# Designing a minibinder against a HigA family antidote protein

The target is a bacterial addiction module antidote protein of the HigA family.

Target sequence: MTQDKRTEVISHPGEILKEEFLDELDVSISQLAGAIDVTRARVNEIVRGKRGITADTALRFGLFFKTSPEFWMNLQRQYDLVLAASKLVDILPTLRHIDEIRVR

Starting binder sequence: MTEEEKIELAELAIRIALRKLMKQKGGKLPSFEELYKVSRYYAYIITKKAGPKNMLDEESFEKLVKEAYEKAKKEENQ

A model of the two together, with the target as the first chain:
């Protein structure tokens, strides 16, 4: 799958949280926030794509949703990589591999 | 990881893929090939820490994608 396609289909982890967990399980932002002892604003910012999922949040979500914490971290990691790659599309090809500068 | 757990993660990956693709297409069903590729991408993301051995084999995964595709097709016609 091409980099342009990956950019098109990548979702912020908050979209997945909203659509595949909160909506599917009929859990409100308020219920989740209360259950995991974080503010409603923090959960809402994640859902809206304005806040990433940290390891702290991934552990809390993992416990509540009975996923691994890695489930959330992998979603966040892939989102970060795809977004960064799209911003660096013109720069990355100009950069060198270690073999191109090693002389010793 | 049990076979049941592998199936649950595969089905989640397929749901994520299908929902995303349909949003991009204004509610229209994607092609099977598109759904398969994006489903496989998400399946890899969500199982990566646990290693590739925690994914369903490709034949079983393709069967699940086909089943989801046919179900979505029936619902689109209703």
């Amino acid at each position: 799958m091409t980099q342009d396609k990956r950019t098109e289909v990548i979702s912020h982890p908050g979209e997945i949280l909203k659509e595949e967990f909160l909506d599917e399980l009929d859990v409100s932002i308020s219920q989740l926030a209360g259950a995991i002892d974080v503010t409603r604003a923090r959960v809402n910012e994640i859902v809206r794509g304005k806040r990433g999922i940290t390891a702290d949040t991934a552990l809390r979500f993992g416990l509540f949703f009975k996923t691994s914490p890695e489930f959330w971290m992998n979603l966040q990691r892939q989102y970060d990589l795809v977004l960064a790659a799209s911003k660096l599309v013109d720069i990355l090809p100009t950069l060198r591999h270690i073999d191109e500068i090693r002389v010793r | 990881m049990t076979e049941e757990e592998k199936i649950e993660l595969a089905e989640l990956a397929i749901r994520i893929a299908l929902r995303k693709l349909m949003k991009q297409k204004g509610g229209k069903l994607p092609s099977f090939e598109e759904l398969y590729k994006v489903s496989r991408y998400y399946a890899y993301i969500i199982t990566k820490k646990a290693g590739p051995k925690n994914m369903l084999d490709e034949e079983s995964f393709e069967k699940l994608v086909k089943e989801a595709y046919e179900k979505a097709k029936k619902e689109e016609n209703q």

All the structures and binding effects that follow are computed predictions, and none has been measured.

## The first helix and the target's N-terminal segment

We begin with leucine in place of the binder's Gln24, and predicted affinity rises. Glutamine rests against target Glu8 and hydrogen-bonds to its backbone. Leucine gives up that bond, keeps the packing and also reaches target Val9, so the added nonpolar contact probably outweighs the loss. This variant becomes the reference, the best design so far, on which we build next.

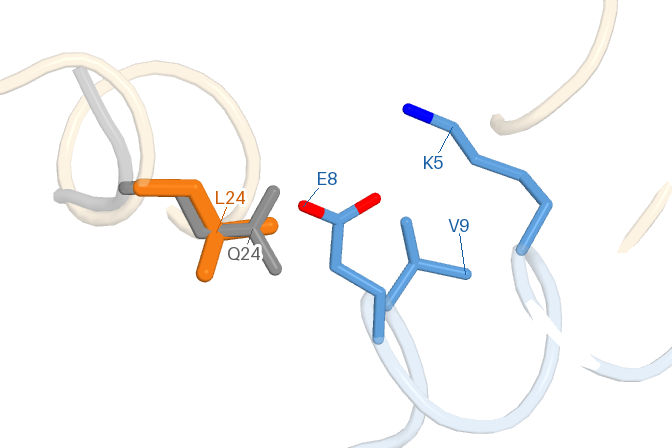
Leucine in place of Gln24 beside target Lys5, Glu8 and Val9, with the old side chain gray, the new one orange and the target blue. Only one of the repeated predictions is pictured each time, with dashes for its possible hydrogen bonds; the text follows the consensus of the predictions, so the two can differ.

## Across the two binding helices

Leucine in place of Tyr41, on the binder's second helix, is predicted to weaken binding. The tyrosine spans target Met1, Arg6, Val9, Ile10 and Gln78, and hydrogen-bonds to Gln78. Leucine holds only Ile10. Although binder Tyr42 now reaches Ile10 too, the site seems to need the broad ring and its hydroxyl. We keep tyrosine.

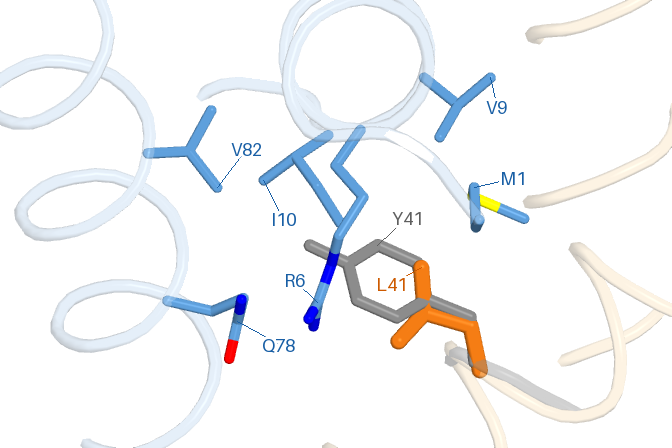
Leucine in place of Tyr41, with target Met1, Arg6, Val9, Ile10 and Gln78.

Now take lysine in place of Arg15, valine in place of Ile16 and arginine in place of Lys49. The calculation strongly disfavors this variant and cannot place it reliably on the target. In the reference, binder Arg15 pairs with target Glu20, binder Ile16 lies against the target's Ile16 and Glu20, and binder Lys49 only grazes the surface. The shorter valine may leave a gap, but we cannot single out a cause. The reference stands.

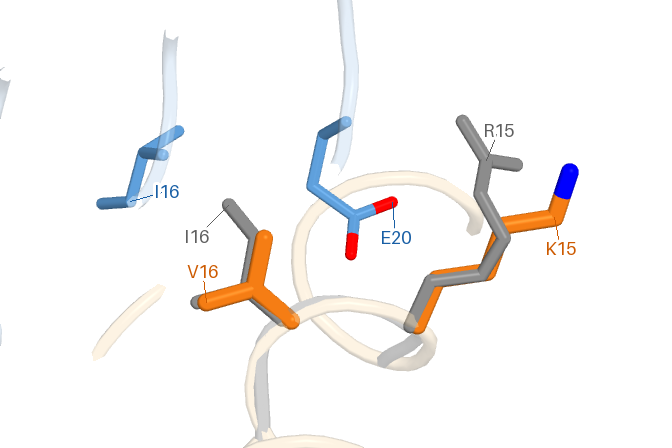
Valine in place of Ile16 and lysine in place of Arg15, overlaid on the earlier pose near target Ile16 and Glu20.

With glutamine in place of Leu24, tyrosine in place of Phe32 and glutamine in place of Lys49, predicted affinity is essentially unchanged. Binder position 24 trades target Val9 for its old backbone bond, and position 32 has no lasting contact either way. Binder Gln49 settles against target Glu70 and hydrogen-bonds to Asn74. A gain there may offset a loss at 24, but nothing is carried forward.

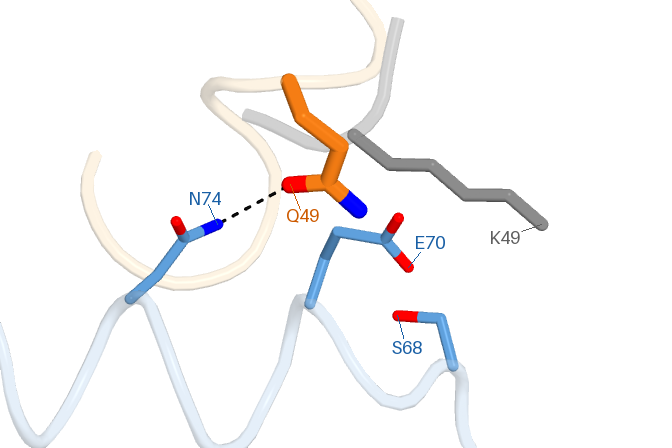
Glutamine in place of Lys49, with target Ser68, Glu70 and Asn74.

Arginine in place of Lys23, together with leucine in place of Tyr42, underperforms badly in silico and yields no dependable binding arrangement. In the reference, binder Lys23 forms salt bridges with target Glu15 and Glu19, while binder Tyr42 touches Leu75 and hydrogen-bonds to the backbone of Val9 and Ser11. Arginine keeps the charge, whereas leucine has no hydroxyl, so position 42 is the likelier suspect, though it is not tested alone. We drop both.

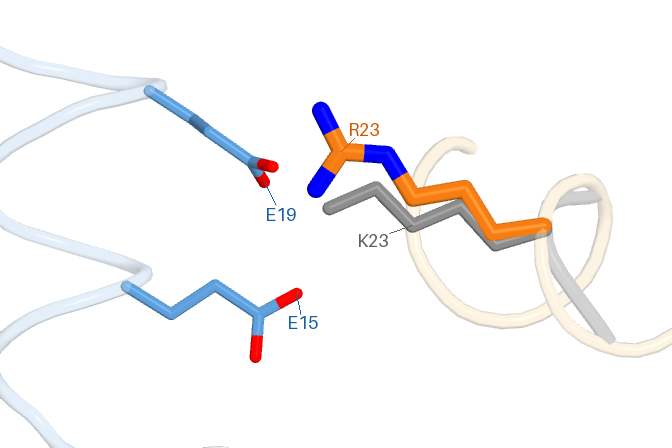
Arginine in place of Lys23, overlaid on the earlier pose beside target Glu15 and Glu19.

Tyrosine in place of the binder's Ile45 makes predicted affinity fall sharply. Isoleucine nestles against target Asn74, Leu75 and Gln78, with its backbone hydrogen-bonded to Asn74. With tyrosine, the model no longer settles on a convincing complex. This single substitution suggests a site fitted to a compact, nonpolar side chain, and isoleucine stays.

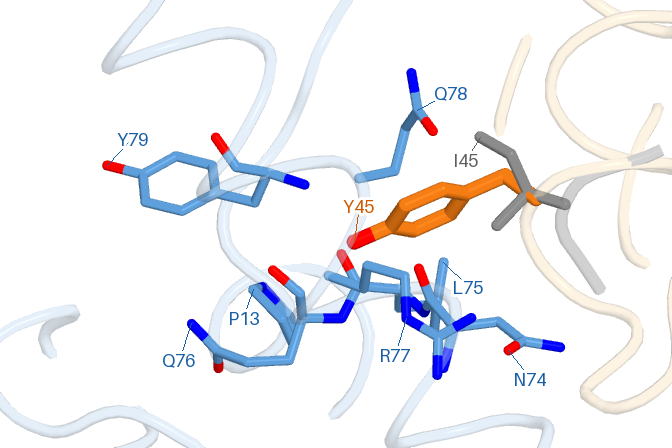
Tyrosine in place of Ile45, overlaid on the earlier pose among target residues including Asn74, Leu75 and Gln78.

Next come asparagine in place of Lys20 and isoleucine in place of Tyr41. They are predicted to weaken binding greatly, and the binder's placement becomes uncertain. Both original side chains lie against target Val9, so the pair may strip away much of its cover. This fits the earlier cost of losing Tyr41, although the share due to position 20 is unknown. Neither is kept.

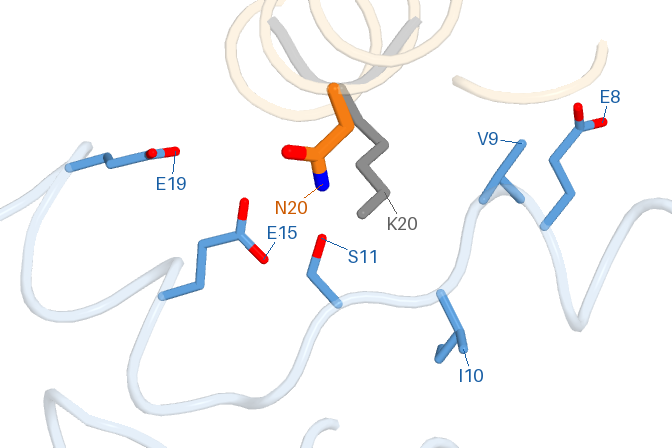
Asparagine in place of Lys20, overlaid on the earlier pose near target Val9, Glu15 and Glu19.

Isoleucine in place of Glu34, methionine in place of Val38 and phenylalanine in place of Ile45 are heavily disfavored by the calculation, again without a reliable complex. The variant removes the charge that pairs with target Lys5, lengthens a side chain resting on Val9, and puts another ring at binder position 45. Any of these could contribute, and we retain the reference.

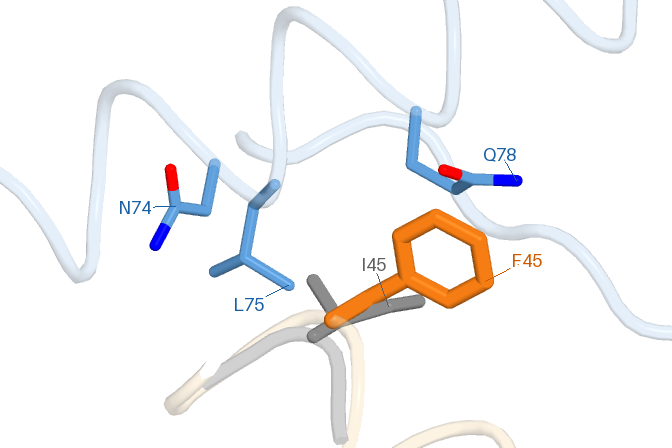
Phenylalanine in place of Ile45, overlaid on the earlier pose with target Asn74, Leu75 and Gln78.

## The charged contacts and the loop after the second helix

With lysine in place of Arg19 and arginine in place of Lys48, predicted affinity decreases. The branched tip of binder Arg19 forms salt bridges with target Glu19, Glu20 and Glu24, while lysine retains only Glu20. Meanwhile, binder Arg48 presses against target Arg77, bringing positive charges together. Both effects plausibly hurt, and both substitutions are set aside.

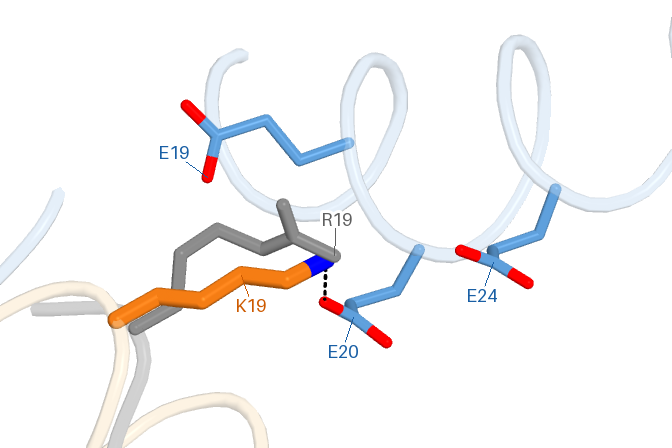
Lysine in place of Arg19, with target Glu19, Glu20 and Glu24.

The variant with lysine in place of Arg15 and glutamine in place of Leu24 underperforms in silico. Binder Lys15 only brushes target Glu20 and Glu24, without a salt bridge. Binder Gln24 regains its bond to the backbone of Glu8 but loses the packing on Glu8 and Val9. Our first comparison suggests that losing leucine accounts for at least part of the decline, and the reference holds.

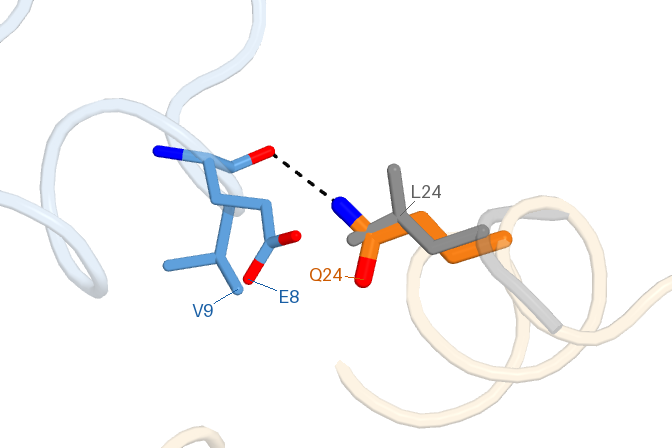
Glutamine in place of Leu24, with target Glu8 and Val9.

Glutamate in place of Lys37, combined with isoleucine in place of Lys49, is predicted to strengthen binding. Binder position 37, previously without a stable contact, now lies against target Met1. Binder Ile49 packs against target Glu70, which lysine hardly reached. These gains may outweigh binder Tyr42 slipping off Leu75, though we cannot divide the credit. This is our new reference.

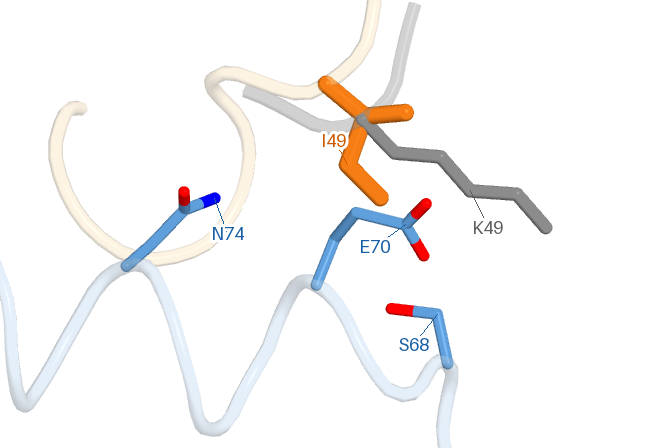
Isoleucine in place of Lys49, with target Ser68, Glu70 and Asn74.

Consider glycine in place of Arg19, tyrosine in place of Val38 and glutamine in place of Ile45. Predicted affinity falls steeply, and no trustworthy arrangement emerges. Glycine removes the binder's Arg19 salt bridges and tends to destabilize helices, tyrosine adds bulk beside target Val9, and glutamine brings a polar group toward target Leu75. Each is a possible cause, and none is adopted.

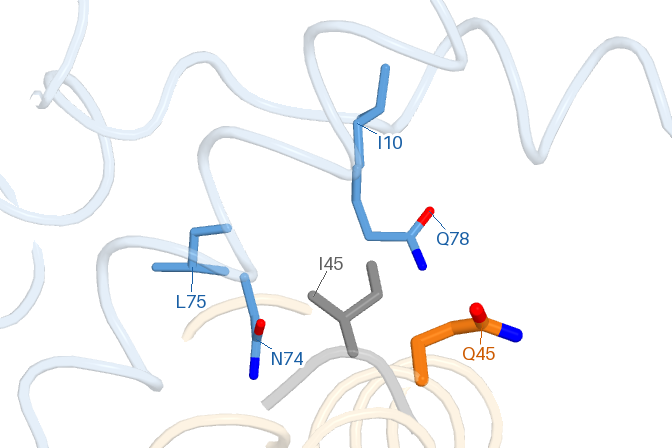
Glutamine in place of Ile45, with target Ile10, Asn74, Leu75 and Gln78.

Glycine in place of the binder's Lys48 is favored by the calculation. In the current reference, this loop lysine lies against target Arg77, positive charge beside positive charge. Glycine leaves only a faint touch on Asn74, and binder Ile45 loses its packing there. Relief of repulsion is the likely explanation, consistent with the earlier arginine variant. Gly48 joins the reference.

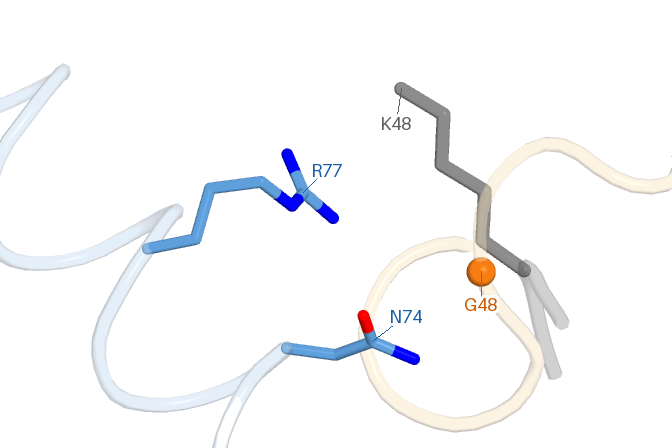
Glycine in place of Lys48, with target Asn74 and Arg77.

Glutamate in place of the binder's Arg15 leaves predicted affinity about where it was. A salt bridge to target Glu20 gives way to neighboring negative charges, and binder Arg19 loses its salt bridge to Glu19. The contacts do not explain this tolerance, but the Arg15 pairing appears dispensable. With no gain, the reference keeps arginine.

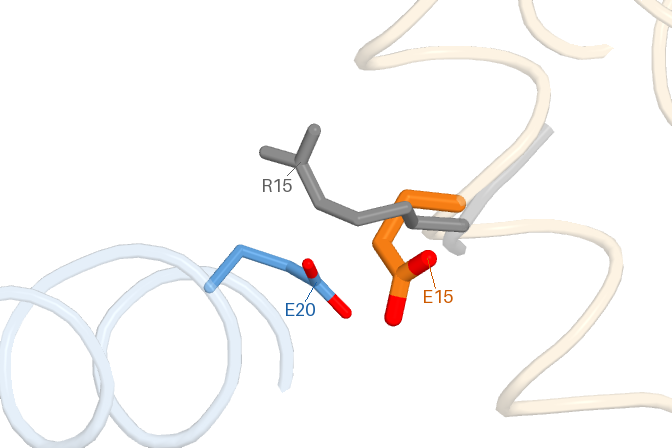
Glutamate in place of Arg15, beside target Glu20.

## The binder's outer surface

A variant with glutamate in place of Tyr44, lysine in place of Ser60 and leucine in place of Glu76 outperforms the reference in silico. None of these binder positions holds a steady contact with the target, before or after. Elsewhere, binder Ile45 regains its packing on target Asn74, and binder Ile46 gains packing on Leu75. The effect may be indirect, through how the helices sit, and its source is unresolved. All three are carried forward.

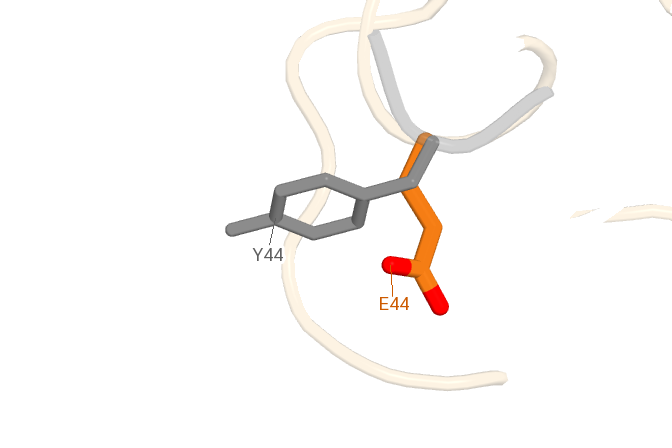
Glutamate in place of Tyr44, with no target residue close enough to draw.

## The first helix and target Glu20

With asparagine in place of Leu12 and histidine in place of Arg19, predicted affinity decreases. Binder Leu12 packs against target Glu20 and Phe71, whereas asparagine keeps only Phe71. Histidine, shorter than arginine and mostly uncharged, touches and hydrogen-bonds to Glu20 but makes no salt bridges. New packing by binder Arg15 and Tyr42 apparently does not compensate, so the reference stands.

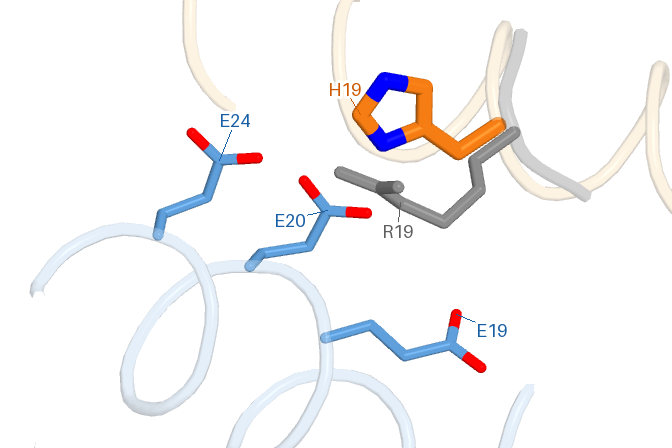
Histidine in place of Arg19, with target Glu19, Glu20 and Glu24.

## What this target wants from a binder

The best design overall carries Leu24, Glu37, Glu44, Gly48, Ile49, Lys60 and Leu76. Its predicted affinity is far higher than that of the starting binder, and its interface is modelled with confidence.

Final binder sequence: MTEEEKIELAELAIRIALRKLMKLKGGKLPSFEELYEVSRYYAEIITGIAGPKNMLDEEKFEKLVKEAYEKAKKELNQ

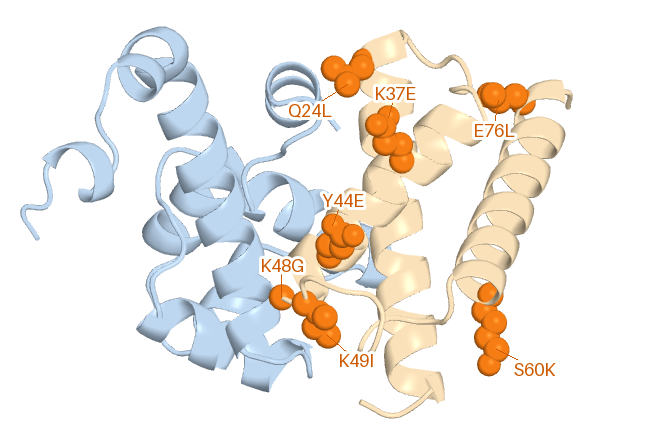
The final complex, with the target pale blue, the binder pale orange and the side chains that differ from the start as orange spheres.

The predictions favor close packing around target Val9 and Leu75. The clearest evidence comes from single substitutions in the binder: leucine at 24 to reach Val9, tyrosine at 41 to span the target's N-terminal segment and Gln78, and a compact, nonpolar isoleucine at 45. Binder Leu12, Ile16, Val38 and Ile46 add nonpolar contacts, and Tyr42 bonds to the target's backbone, but their individual importance is untested.

Facing the target's acidic Glu15, Glu19, Glu20 and Glu24, the favored designs keep binder Arg19, Lys20 and Lys23. Every variant that replaces one of these underperforms in silico, though always alongside other substitutions. Binder Glu34 pairs with target Lys5, while position 15 tolerates even a reversed charge.

The calculations argue against smaller aliphatic residues at binder position 41, aromatic or polar replacements at 45, and a positive charge at 48, where glycine is favored beside target Arg77.